The target is a bacterial HicB family antitoxin of a type II toxin-antitoxin system: MPRSTHFPVLIEQDKDGVYIVSCPMFQGCHSYGYTLEEAMENIREAIQACRDEMADISEASTKFIGLRDLELSL

The starting antibody Fv has a heavy chain (HC) and a light chain (LC), each numbered sequentially: VH: EVQLVESGGSVVQPGRALRLSCAASGISIRRYRMYWVRQAPGKGLEWLGYISASGSKTYYADSVKGRFTISRDNSKNTLYLQMNSLRIEDTAVYYCAKLHPNFSSPEDSKYVWGQGTTVTVSS VL: QSVLTQPRSVSGSPGQSVTISCTGTSSDVRILKFASWYQQHPGKAPKFMIYDVSNRASGVPDRFSGSKSGNTASLIISGLQAEDEADYYCSSDLSSHTLVFGGGTQLTVL

Structure prediction before any mutation:
């Protein structure tokens, strides 16, 4: 079976309804879209560009473990 | 210092072809979408199209679709515009540019215009 | 023909403030979410002034500012100076694949 590589994508939507997307595996890897499909196309492009740049450097990237939603009292 | 320098503009007859180059220095263009924009004499700015960072996707304005081709060579840090079937209305100053903030870092938010190269299409 | 409409010209005296508007013809207020502004002196390439509606580009004086309300972005120039006489263009994307410029505004400093 072909191997695949997974990249976490954080998806947010601002008050104007614009989708804001980011990949925490790379510093500064963000994009946006006016539909979720558009935003996902754009972050895929950004990830590919970041990934290609890093292939020459190597490096131990951080391992993504997860996201947690913490509730704090006022 | 980040610079984009266009070249290849000249005077040509209608129906001919031209290839423009855009050499980048002080920035590696491999992470960025790159744009072509033109400005006809006495007119405003007109977006022509862009090419994705990898070069795998291109998008064009209707005014040039099918006649113009954007390409890039990331190893040479250079962007190209192939212009075929030139018309008198293609007479303009042609700019390359880094305009779209697809990556949201302080460095990626910087927008850069080239100096422009002049194309004149006349008989 | 542009989906972004700018006044053809505006004028002001040295020391005054002027506002240049950029209005989308679509009801989609998101079209100007990431509006940018460019200054162009005669015979020169455009100069990047404002991005993401209100952020000044590096080296741009703080008398230049940007804002947005509804479907209109604004470039505000306070303390107007003679060198501010130029053409000003707004831009934004119609989608993530299409960029558009306004028709441009000629600023005259009297």
């Amino acid at each position: 079976m072909p191997r695949s590589t997974h990249f976490p994508v954080l998806i947010e939507q601002d008050k104007d309804g614009v989708y804001i997307v980011s990949c925490p595996m790379f510093q500064g890897c963000h994009s946006y879209g006016y539909t979720l499909e558009e935003a996902m196309e754009n972050i895929r492009e950004a990830i590919q560009a970041c990934r290609d740049e890093m292939a020459d450097i190597s490096e131990a990237s951080t391992k993504f473990i997860g996201l947690r939603d913490l509730e704090l009292s006022l | 210092e980040v610079q984009l320098v266009e070249s290849g503009g000249s005077v040509v007859q209608p129906g001919r072809a031209l290839r423009l180059s855009c050499a980048a220095s002080g920035i590696s263009i491999r992470r960025y979408r790159m744009y072509w924009v033109r400005q006809a004499p006495g007119k405003g700015l007109e977006w022509l199209g862009y090419i994705s960072a990898s070069g795998s996707k291109t998008y064009y304005a209707d005014s040039v679709k099918g006649r113009f081709t954007i390409s890039r060579d990331n190893s040479k840090n250079t962007l190209y515009l192939q212009m075929n079937s030139l018309r008198i209305e293609d007479t303009a100053v042609y700019y390359c540019a880094k305009l779209h903030p697809n990556f949201s870092s302080p460095e990626d938010s910087k927008y850069v215009w080239g100096q422009g190269t002049t194309v004149t299409v006349s008989s | 023909q542009s989906v972004l409409t700018q006044p053809r010209s505006v004028s002001g005296s040295p020391g005054q403030s002027v506002t240049i508007s950029c209005t989308g013809t679509s009801s989609d207020v998101r079209i100007l979410k990431f509006a940018s502004w460019y200054q162009q002196h005669p015979g020169k390439a455009p100069k990047f002034m404002i991005y993401d509606v209100s952020n000044r580009a590096s080296g741009v004086p703080d008398r230049f500012s940007g804002s947005k309300s509804g479907n209109t972005a604004s470039l505000i120039i306070s303390g107007l100076q003679a060198e501010d006489e130029a053409d000003y263009y707004c831009s934004s994307d119609l989608s993530s694949h299409t960029l558009v410029f306004g028709g441009g505004t000629q600023l005259t400093v009297l």

All structures and binding effects here come from computation, not measurement.

## Mutant 1

LC phenylalanine 34 goes to tyrosine and LC histidine 97 to phenylalanine. The starting design has no reliable placement on the target, so its contacts are unknown. Computed binding stays about level. The placement remains uncertain, and the start remains the working design.

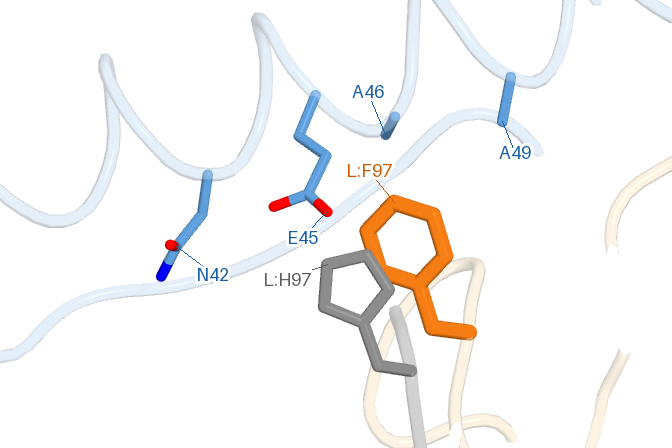
LC histidine 97 to phenylalanine near target Asn42 and Glu45, with the old side chain gray, the new one orange and target residues blue. Dashes in these pictures mark polar contacts in a single prediction; only those that persist from model to model count as bonds in the text.

## Mutant 2

The swaps are HC phenylalanine 103 to threonine, LC phenylalanine 34 to alanine and LC serine 96 to alanine. This mutant is a poorer predicted binder. Lost aromatic surface may matter, but no dependable structure shows why.

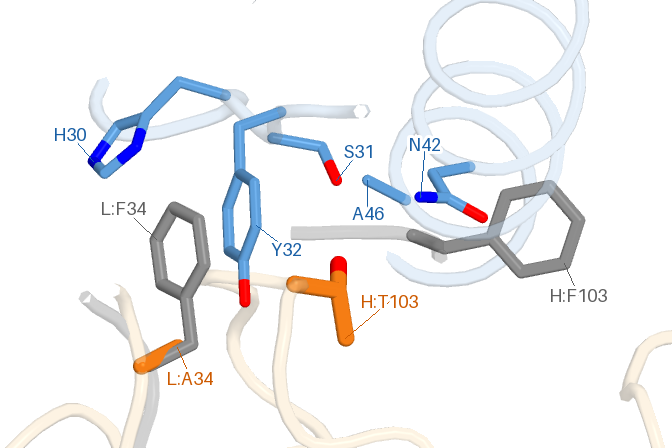
HC phenylalanine 103 to threonine and LC phenylalanine 34 to alanine, with target His30, Tyr32 and Asn42.

## Mutant 3

Three positive side chains become neutral: HC arginine 31 to tyrosine, LC arginine 30 to isoleucine and LC lysine 33 to glutamine. The modelled interaction gets weaker. Contacts remain unresolved, though less positive charge plausibly means less attraction to this acidic target.

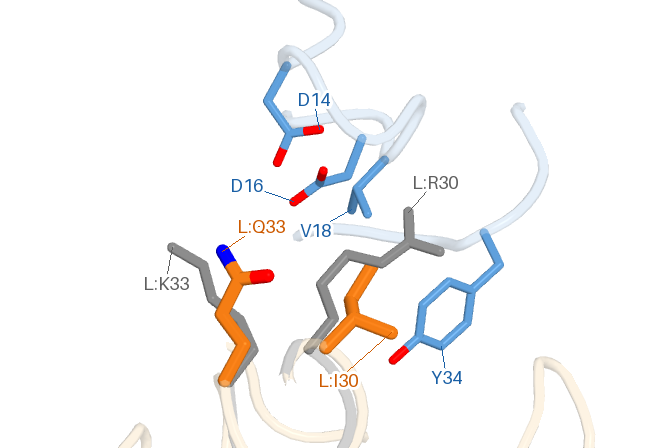
LC arginine 30 to isoleucine and LC lysine 33 to glutamine, with target Asp14 and Asp16.

## Mutant 4

HC arginine 31 changes to lysine and LC phenylalanine 34 to tyrosine. The prediction hardly moves. These conservative swaps leave the placement unsettled, and neither is kept.

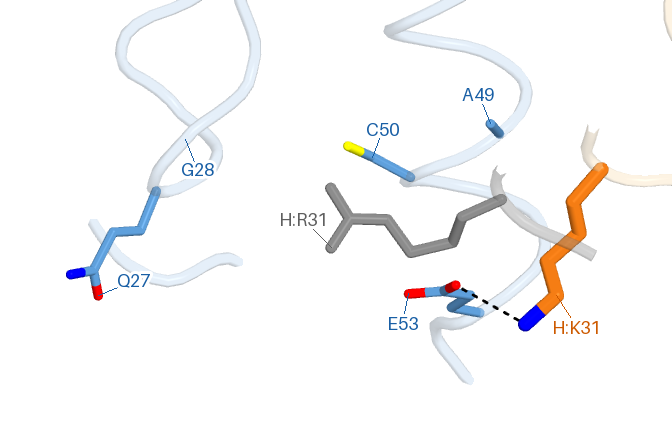
HC arginine 31 to lysine, with target Cys50 and Glu53.

## Mutant 5

HC serine 104 to aspartate accompanies LC phenylalanine 34 to tyrosine. Computed binding goes up, and this becomes the working design.

A defined complex emerges: LC Tyr34 rests against target Tyr32, while HC Asp104 grazes target Gly28 and His30. The tyrosine brings no net gain in mutants 1 and 4, so the aspartate or the pairing may be responsible.

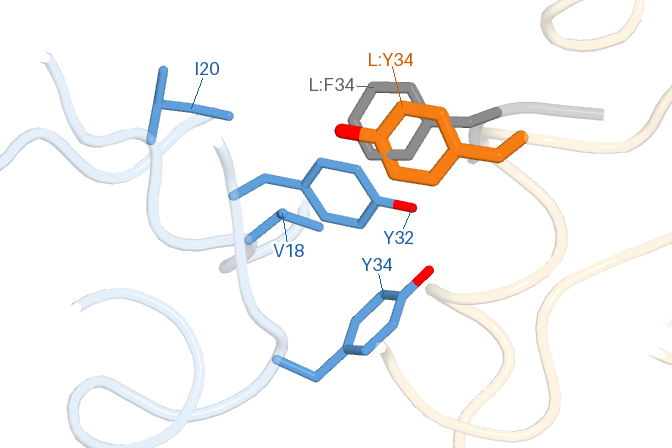
LC phenylalanine 34 to tyrosine, with target Val18, Ile20 and Tyr32.

## Mutant 6

HC phenylalanine 103, lying against target Cys29, Ala46 and Cys50, goes to tyrosine. LC serine 96, hydrogen-bonded to target Glu38 and Asn42, goes to threonine, and LC histidine 97, bonded to target Glu41, to arginine. The mutant comes out behind in the prediction.

The binder shifts. LC Arg97 pairs with target Glu41 and LC Thr96 meets target Tyr32 and Asn42, but HC Tyr103 only brushes target Tyr32. Lost nonpolar packing may outweigh the new salt bridge.

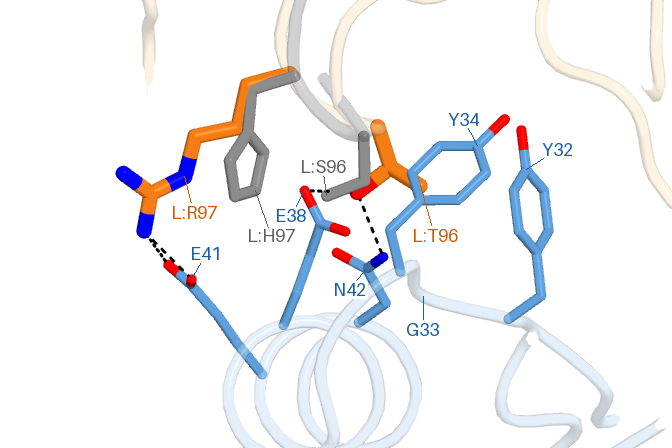
LC serine 96 to threonine and LC histidine 97 to arginine, with target Tyr32, Glu41 and Asn42.

## Mutant 7

HC serine 105 to valine and HC glutamate 107 to tyrosine alter residues without lasting contacts. LC aspartate 93, hydrogen-bonded to target Tyr32 and Tyr34, goes to glutamate. The modelled interaction gets stronger, and all three swaps are kept.

LC Glu93 retains both bonds and now packs against both rings, while the new HC residues stay unengaged. Glutamate's longer reach may help, though its share is not isolated.

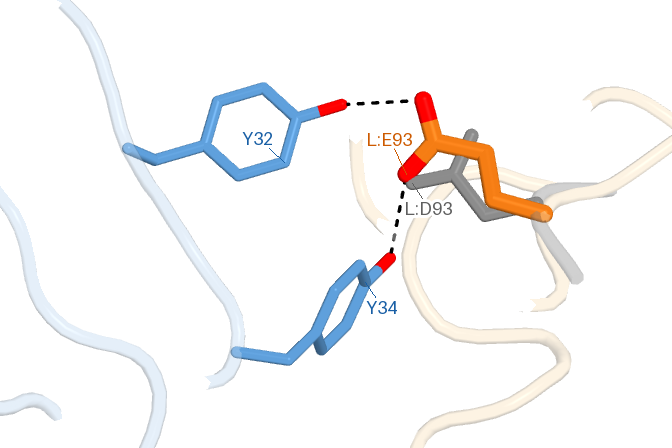
LC aspartate 93 to glutamate, with target Tyr32 and Tyr34.

## Mutant 8

HC arginine 30, salt-bridged to target Asp56, goes to lysine, and HC histidine 100, against target Tyr32, to phenylalanine. LC serine 96, bonded to target Glu38 and Asn42, goes to glycine. Computed binding goes down sharply.

The binder can no longer be placed reliably. Glycine removes a bonding hydroxyl and may loosen its loop, but any of the swaps could contribute.

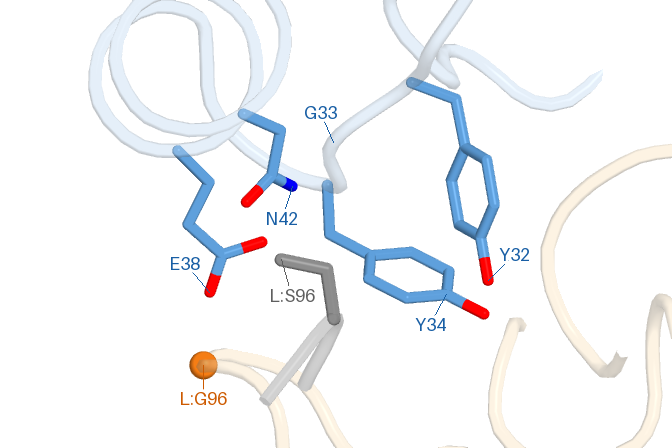
LC serine 96 to glycine, overlaid on the earlier complex, with target Glu38 and Asn42.

## Mutant 9

HC serine 56, hydrogen-bonded to target Glu45, goes to tyrosine, as does LC glutamate 93, bonded to target Tyr32 and Tyr34. The result is a much poorer predicted binder.

HC Tyr56 lies against target Gln48, and LC Tyr93 makes only a backbone hydrogen bond to target Tyr34. The bulky rings apparently cannot reproduce the earlier polar contacts.

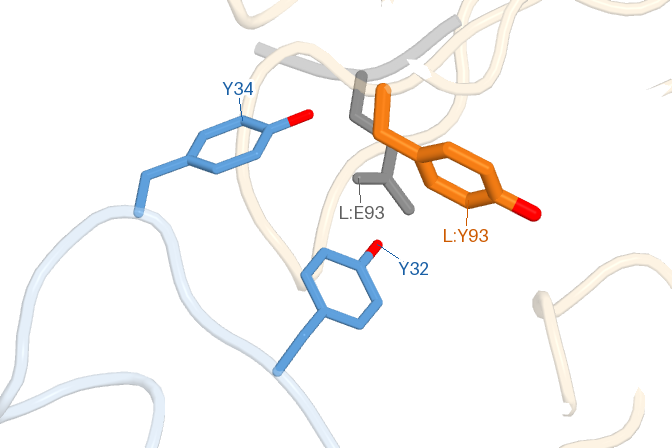
LC glutamate 93 to tyrosine, with target Tyr32 and Tyr34.

## Mutant 10

HC serine 54, bonded to target Glu45, goes to tyrosine; HC aspartate 104, grazing target His30, to serine; and LC histidine 97, bonded to target Glu41, to arginine. Computed binding is essentially unchanged, so the working design stands.

HC Tyr54 covers target Gln48, Ala49 and Asp52, HC Ser104 pairs backbones with target His30, and LC Arg97 bridges to target Glu41. These contacts may simply offset those given up.

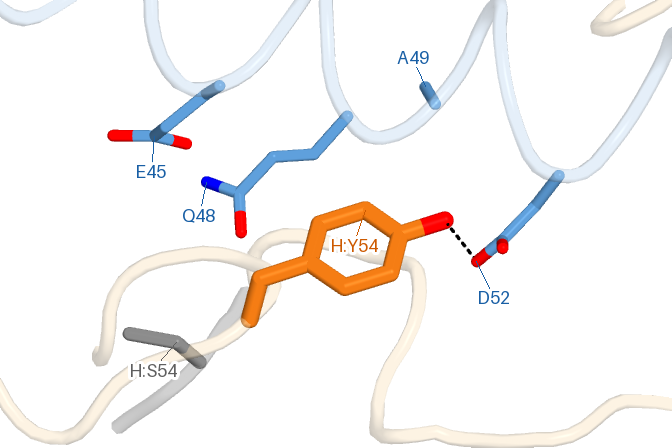
HC serine 54 to tyrosine, with target Glu45, Gln48 and Asp52.

## Mutant 11

HC serine 52 to arginine and HC serine 54 to tyrosine replace hydrogen-bond partners of target Glu45. HC phenylalanine 103, by now without stable contacts, goes to valine. The mutant comes out ahead in the prediction and becomes the working design.

HC Arg52 forms salt bridges with target Glu41 and Glu45, and HC Val103 meets target Asn42 and Ala46. HC Tyr54 lies along the helix, while HC Arg30 and HC Arg31 turn to target Asp52. Mutant 10 shares that arrangement, suggesting that the new arginine or valine makes the difference.

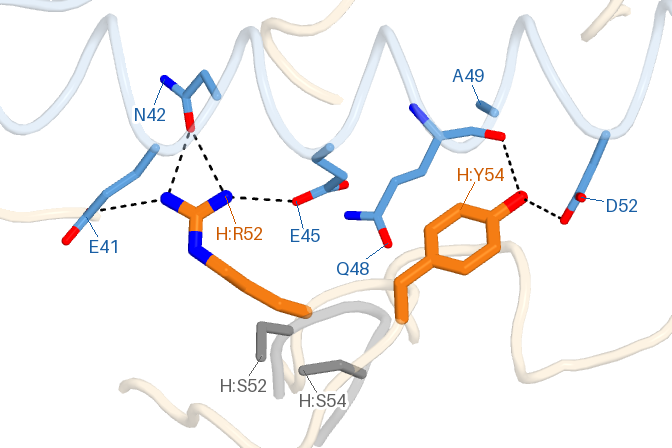
HC serine 54 to tyrosine and HC serine 52 to arginine, with target Glu41, Glu45 and Asp52.

## Mutant 12

HC tyrosine 32, bonded to target Glu53, goes to glycine; HC tyrosine 54, bonded to target Gln48 and Asp52, to leucine; and LC tyrosine 34, against target Tyr32, to glutamate. The modelled interaction gets far weaker.

HC Gly32 loses contact, HC Leu54 packs without hydrogen bonds, and salt bridges to target Asp16 and Asp52 disappear. LC Glu34 still touches target Tyr32, but its charge probably suits the acidic surface poorly.

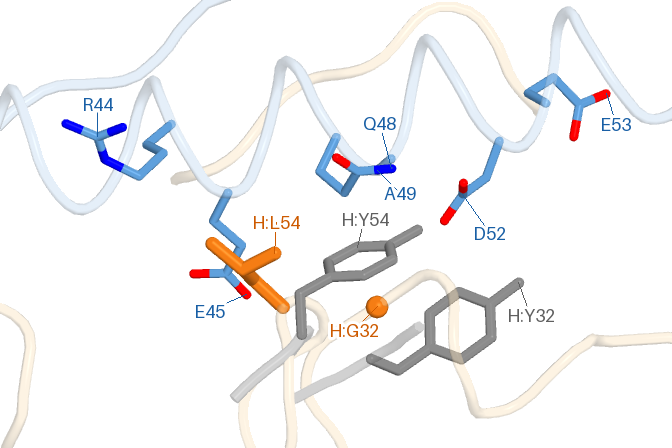
HC tyrosine 54 to leucine and HC tyrosine 32 to glycine, with target Gln48, Asp52 and Glu53.

## Mutant 13

LC arginine 30, resting on target Asp16, Val18 and Tyr34, goes to glutamate. Computed binding goes down. The packing is gone and a carboxylate now sits near target Asp16, so repulsion is a likely contributor.

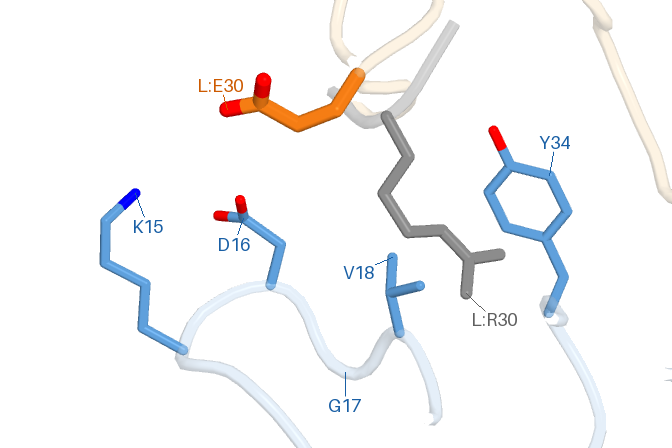
LC arginine 30 to glutamate, with target Asp16, Val18 and Tyr34.

## Mutant 14

HC tyrosine 54, spanning target Gln48, Ala49 and Asp52, goes to leucine, and LC leucine 94, skimming target Tyr34, to methionine. This is a poorer predicted binder.

The binder shifts, with HC Leu54 against target Arg44, Glu45 and Gln48. LC Met94 stays peripheral, so losing tyrosine's ring and hydroxyl seems the likelier cause.

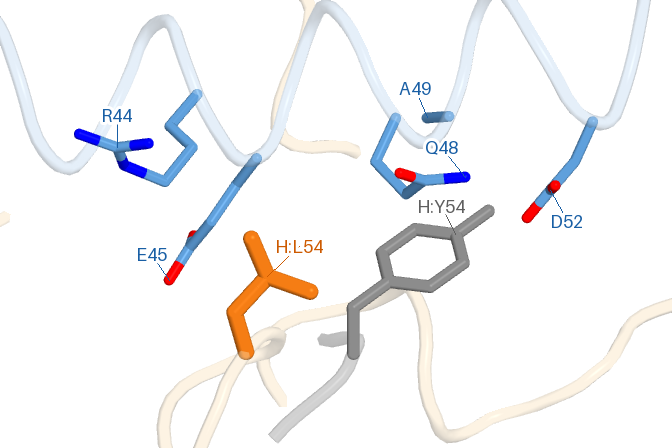
HC tyrosine 54 to leucine, with target Arg44, Gln48 and Asp52.

## Mutant 15

HC tyrosine 54, on the target helix, goes to proline; LC valine 29, brushing target Asp16, to isoleucine; and LC serine 95, against target Tyr34, to arginine. The prediction puts this mutant far behind.

LC Arg95 gains a salt bridge to target Glu38, but the binder moves. Target Asp52, though touching HC Pro54, loses its bridges to HC Arg30 and HC Arg31. Proline lacks tyrosine's hydroxyl and may also distort the loop.

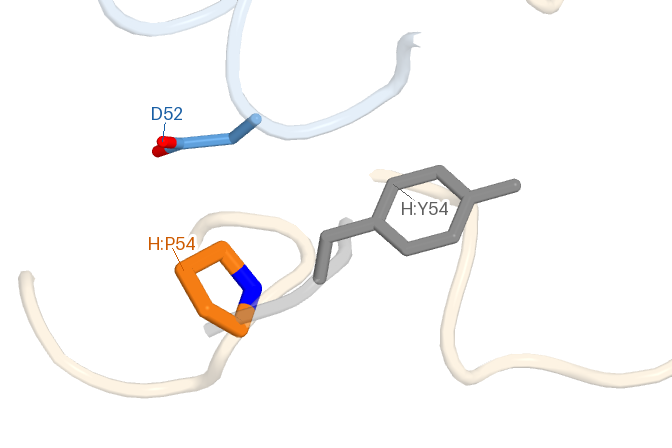
HC tyrosine 54 to proline, with target Asp52.

## Mutant 16

LC serine 96, now in only faint contact with target Glu38, goes to threonine. Computed binding goes up, and the swap joins the working design.

LC Thr96 packs against target Tyr32, Tyr34 and Glu38 and hydrogen-bonds to target Glu38 and Asn42. Its added methyl probably fills space while orienting the hydroxyl. In mutant 6, other swaps or the different background may mask this benefit.

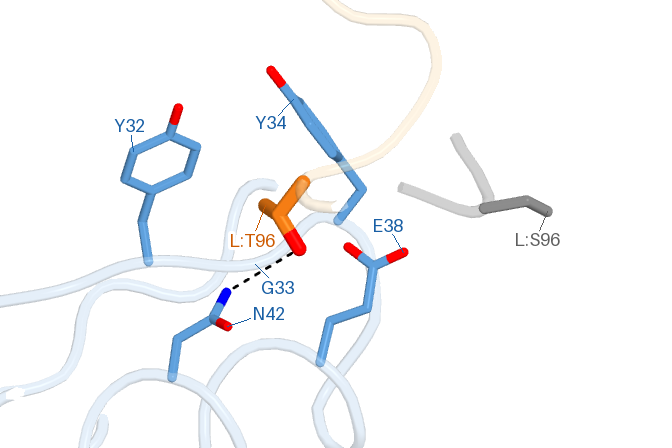
LC serine 96 to threonine, with target Tyr32, Tyr34, Glu38 and Asn42.

## Mutant 17

HC valine 103, now lying along target His30 to Tyr32, goes to tyrosine. HC proline 106, without a regular partner, goes to glutamate, and LC histidine 97, touching target Glu38 and Glu41, to arginine. The modelled interaction holds about steady, and none is kept.

HC Tyr103 moves to target Glu45, Ala46 and Ala49, and LC Arg97 bridges to target Glu41. Hydrogen bonds lost elsewhere may cancel these gains.

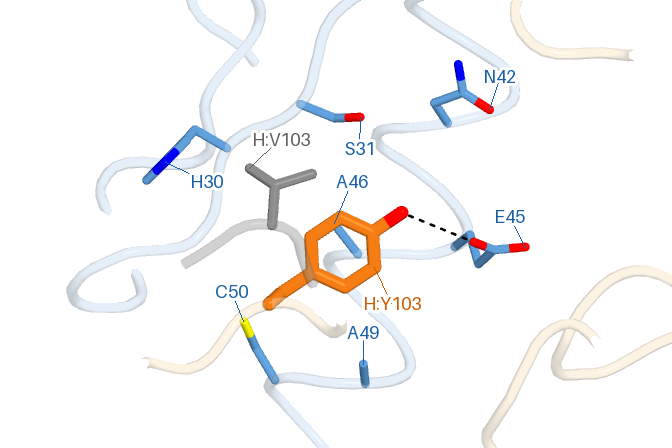
HC valine 103 to tyrosine, with target His30, Glu45 and Ala49.

## Mutant 18

HC tyrosine 54, bonded to target Gln48 and Asp52, goes to histidine. HC asparagine 102, bonded to the backbone of target Gly28 and His30, goes to glutamate, and HC valine 103, backbone-paired with target His30, to isoleucine. Computed binding drops steeply.

HC His54 keeps the bond to target Asp52, but all three positions lose their bonds to the target backbone. HC Glu102 also approaches target Glu53, probably adding repulsion.

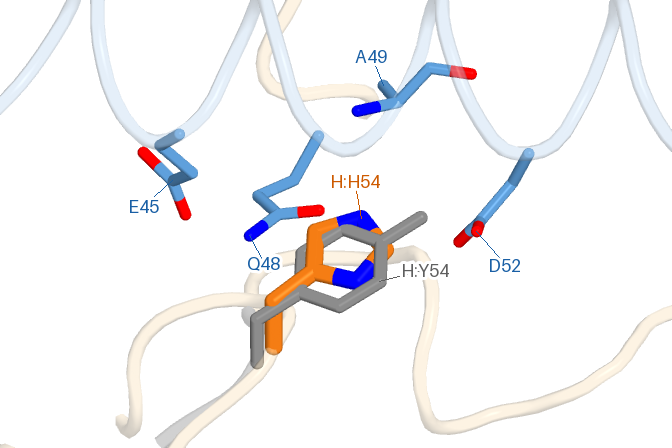
HC tyrosine 54 to histidine, with target Gln48, Ala49 and Asp52.

## What the predictions favor

Mutant 16 is the best design overall, a far better predicted binder than the start: VH: EVQLVESGGSVVQPGRALRLSCAASGISIRRYRMYWVRQAPGKGLEWLGYIRAYGSKTYYADSVKGRFTISRDNSKNTLYLQMNSLRIEDTAVYYCAKLHPNVDVPYDSKYVWGQGTTVTVSS VL: QSVLTQPRSVSGSPGQSVTISCTGTSSDVRILKYASWYQQHPGKAPKFMIYDVSNRASGVPDRFSGSKSGNTASLIISGLQAEDEADYYCSSELSTHTLVFGGGTQLTVL

It carries HC Arg52, Tyr54, Val103, Asp104, Val105 and Tyr107, together with LC Tyr34, Glu93 and Thr96.

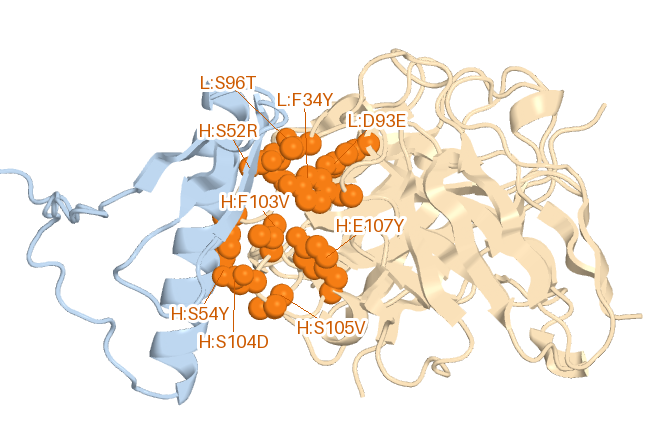
The final complex, with the target pale blue, the binder pale orange and side chains changed from the start as orange spheres.

The predictions favor positive side chains facing the target's acidic patches: HC Arg33 and Arg52 around target Glu45, HC Arg30 and Arg31 around target Asp52, and LC Arg30 and Lys33 around target Asp16. They also favor side chains that both pack and hydrogen-bond, namely HC Tyr54 along the helix and LC Glu93 and Thr96 at target Tyr32 and Tyr34. Neutral HC Asn102 and Val103 hold the target backbone around His30.

The predictions disfavor glutamate at LC 30. With less certainty, because the swaps come in groups, they also argue against glutamate at HC 102, leucine, proline or histidine at HC 54, tyrosine at LC 93, and removing the hydroxyl at LC 96.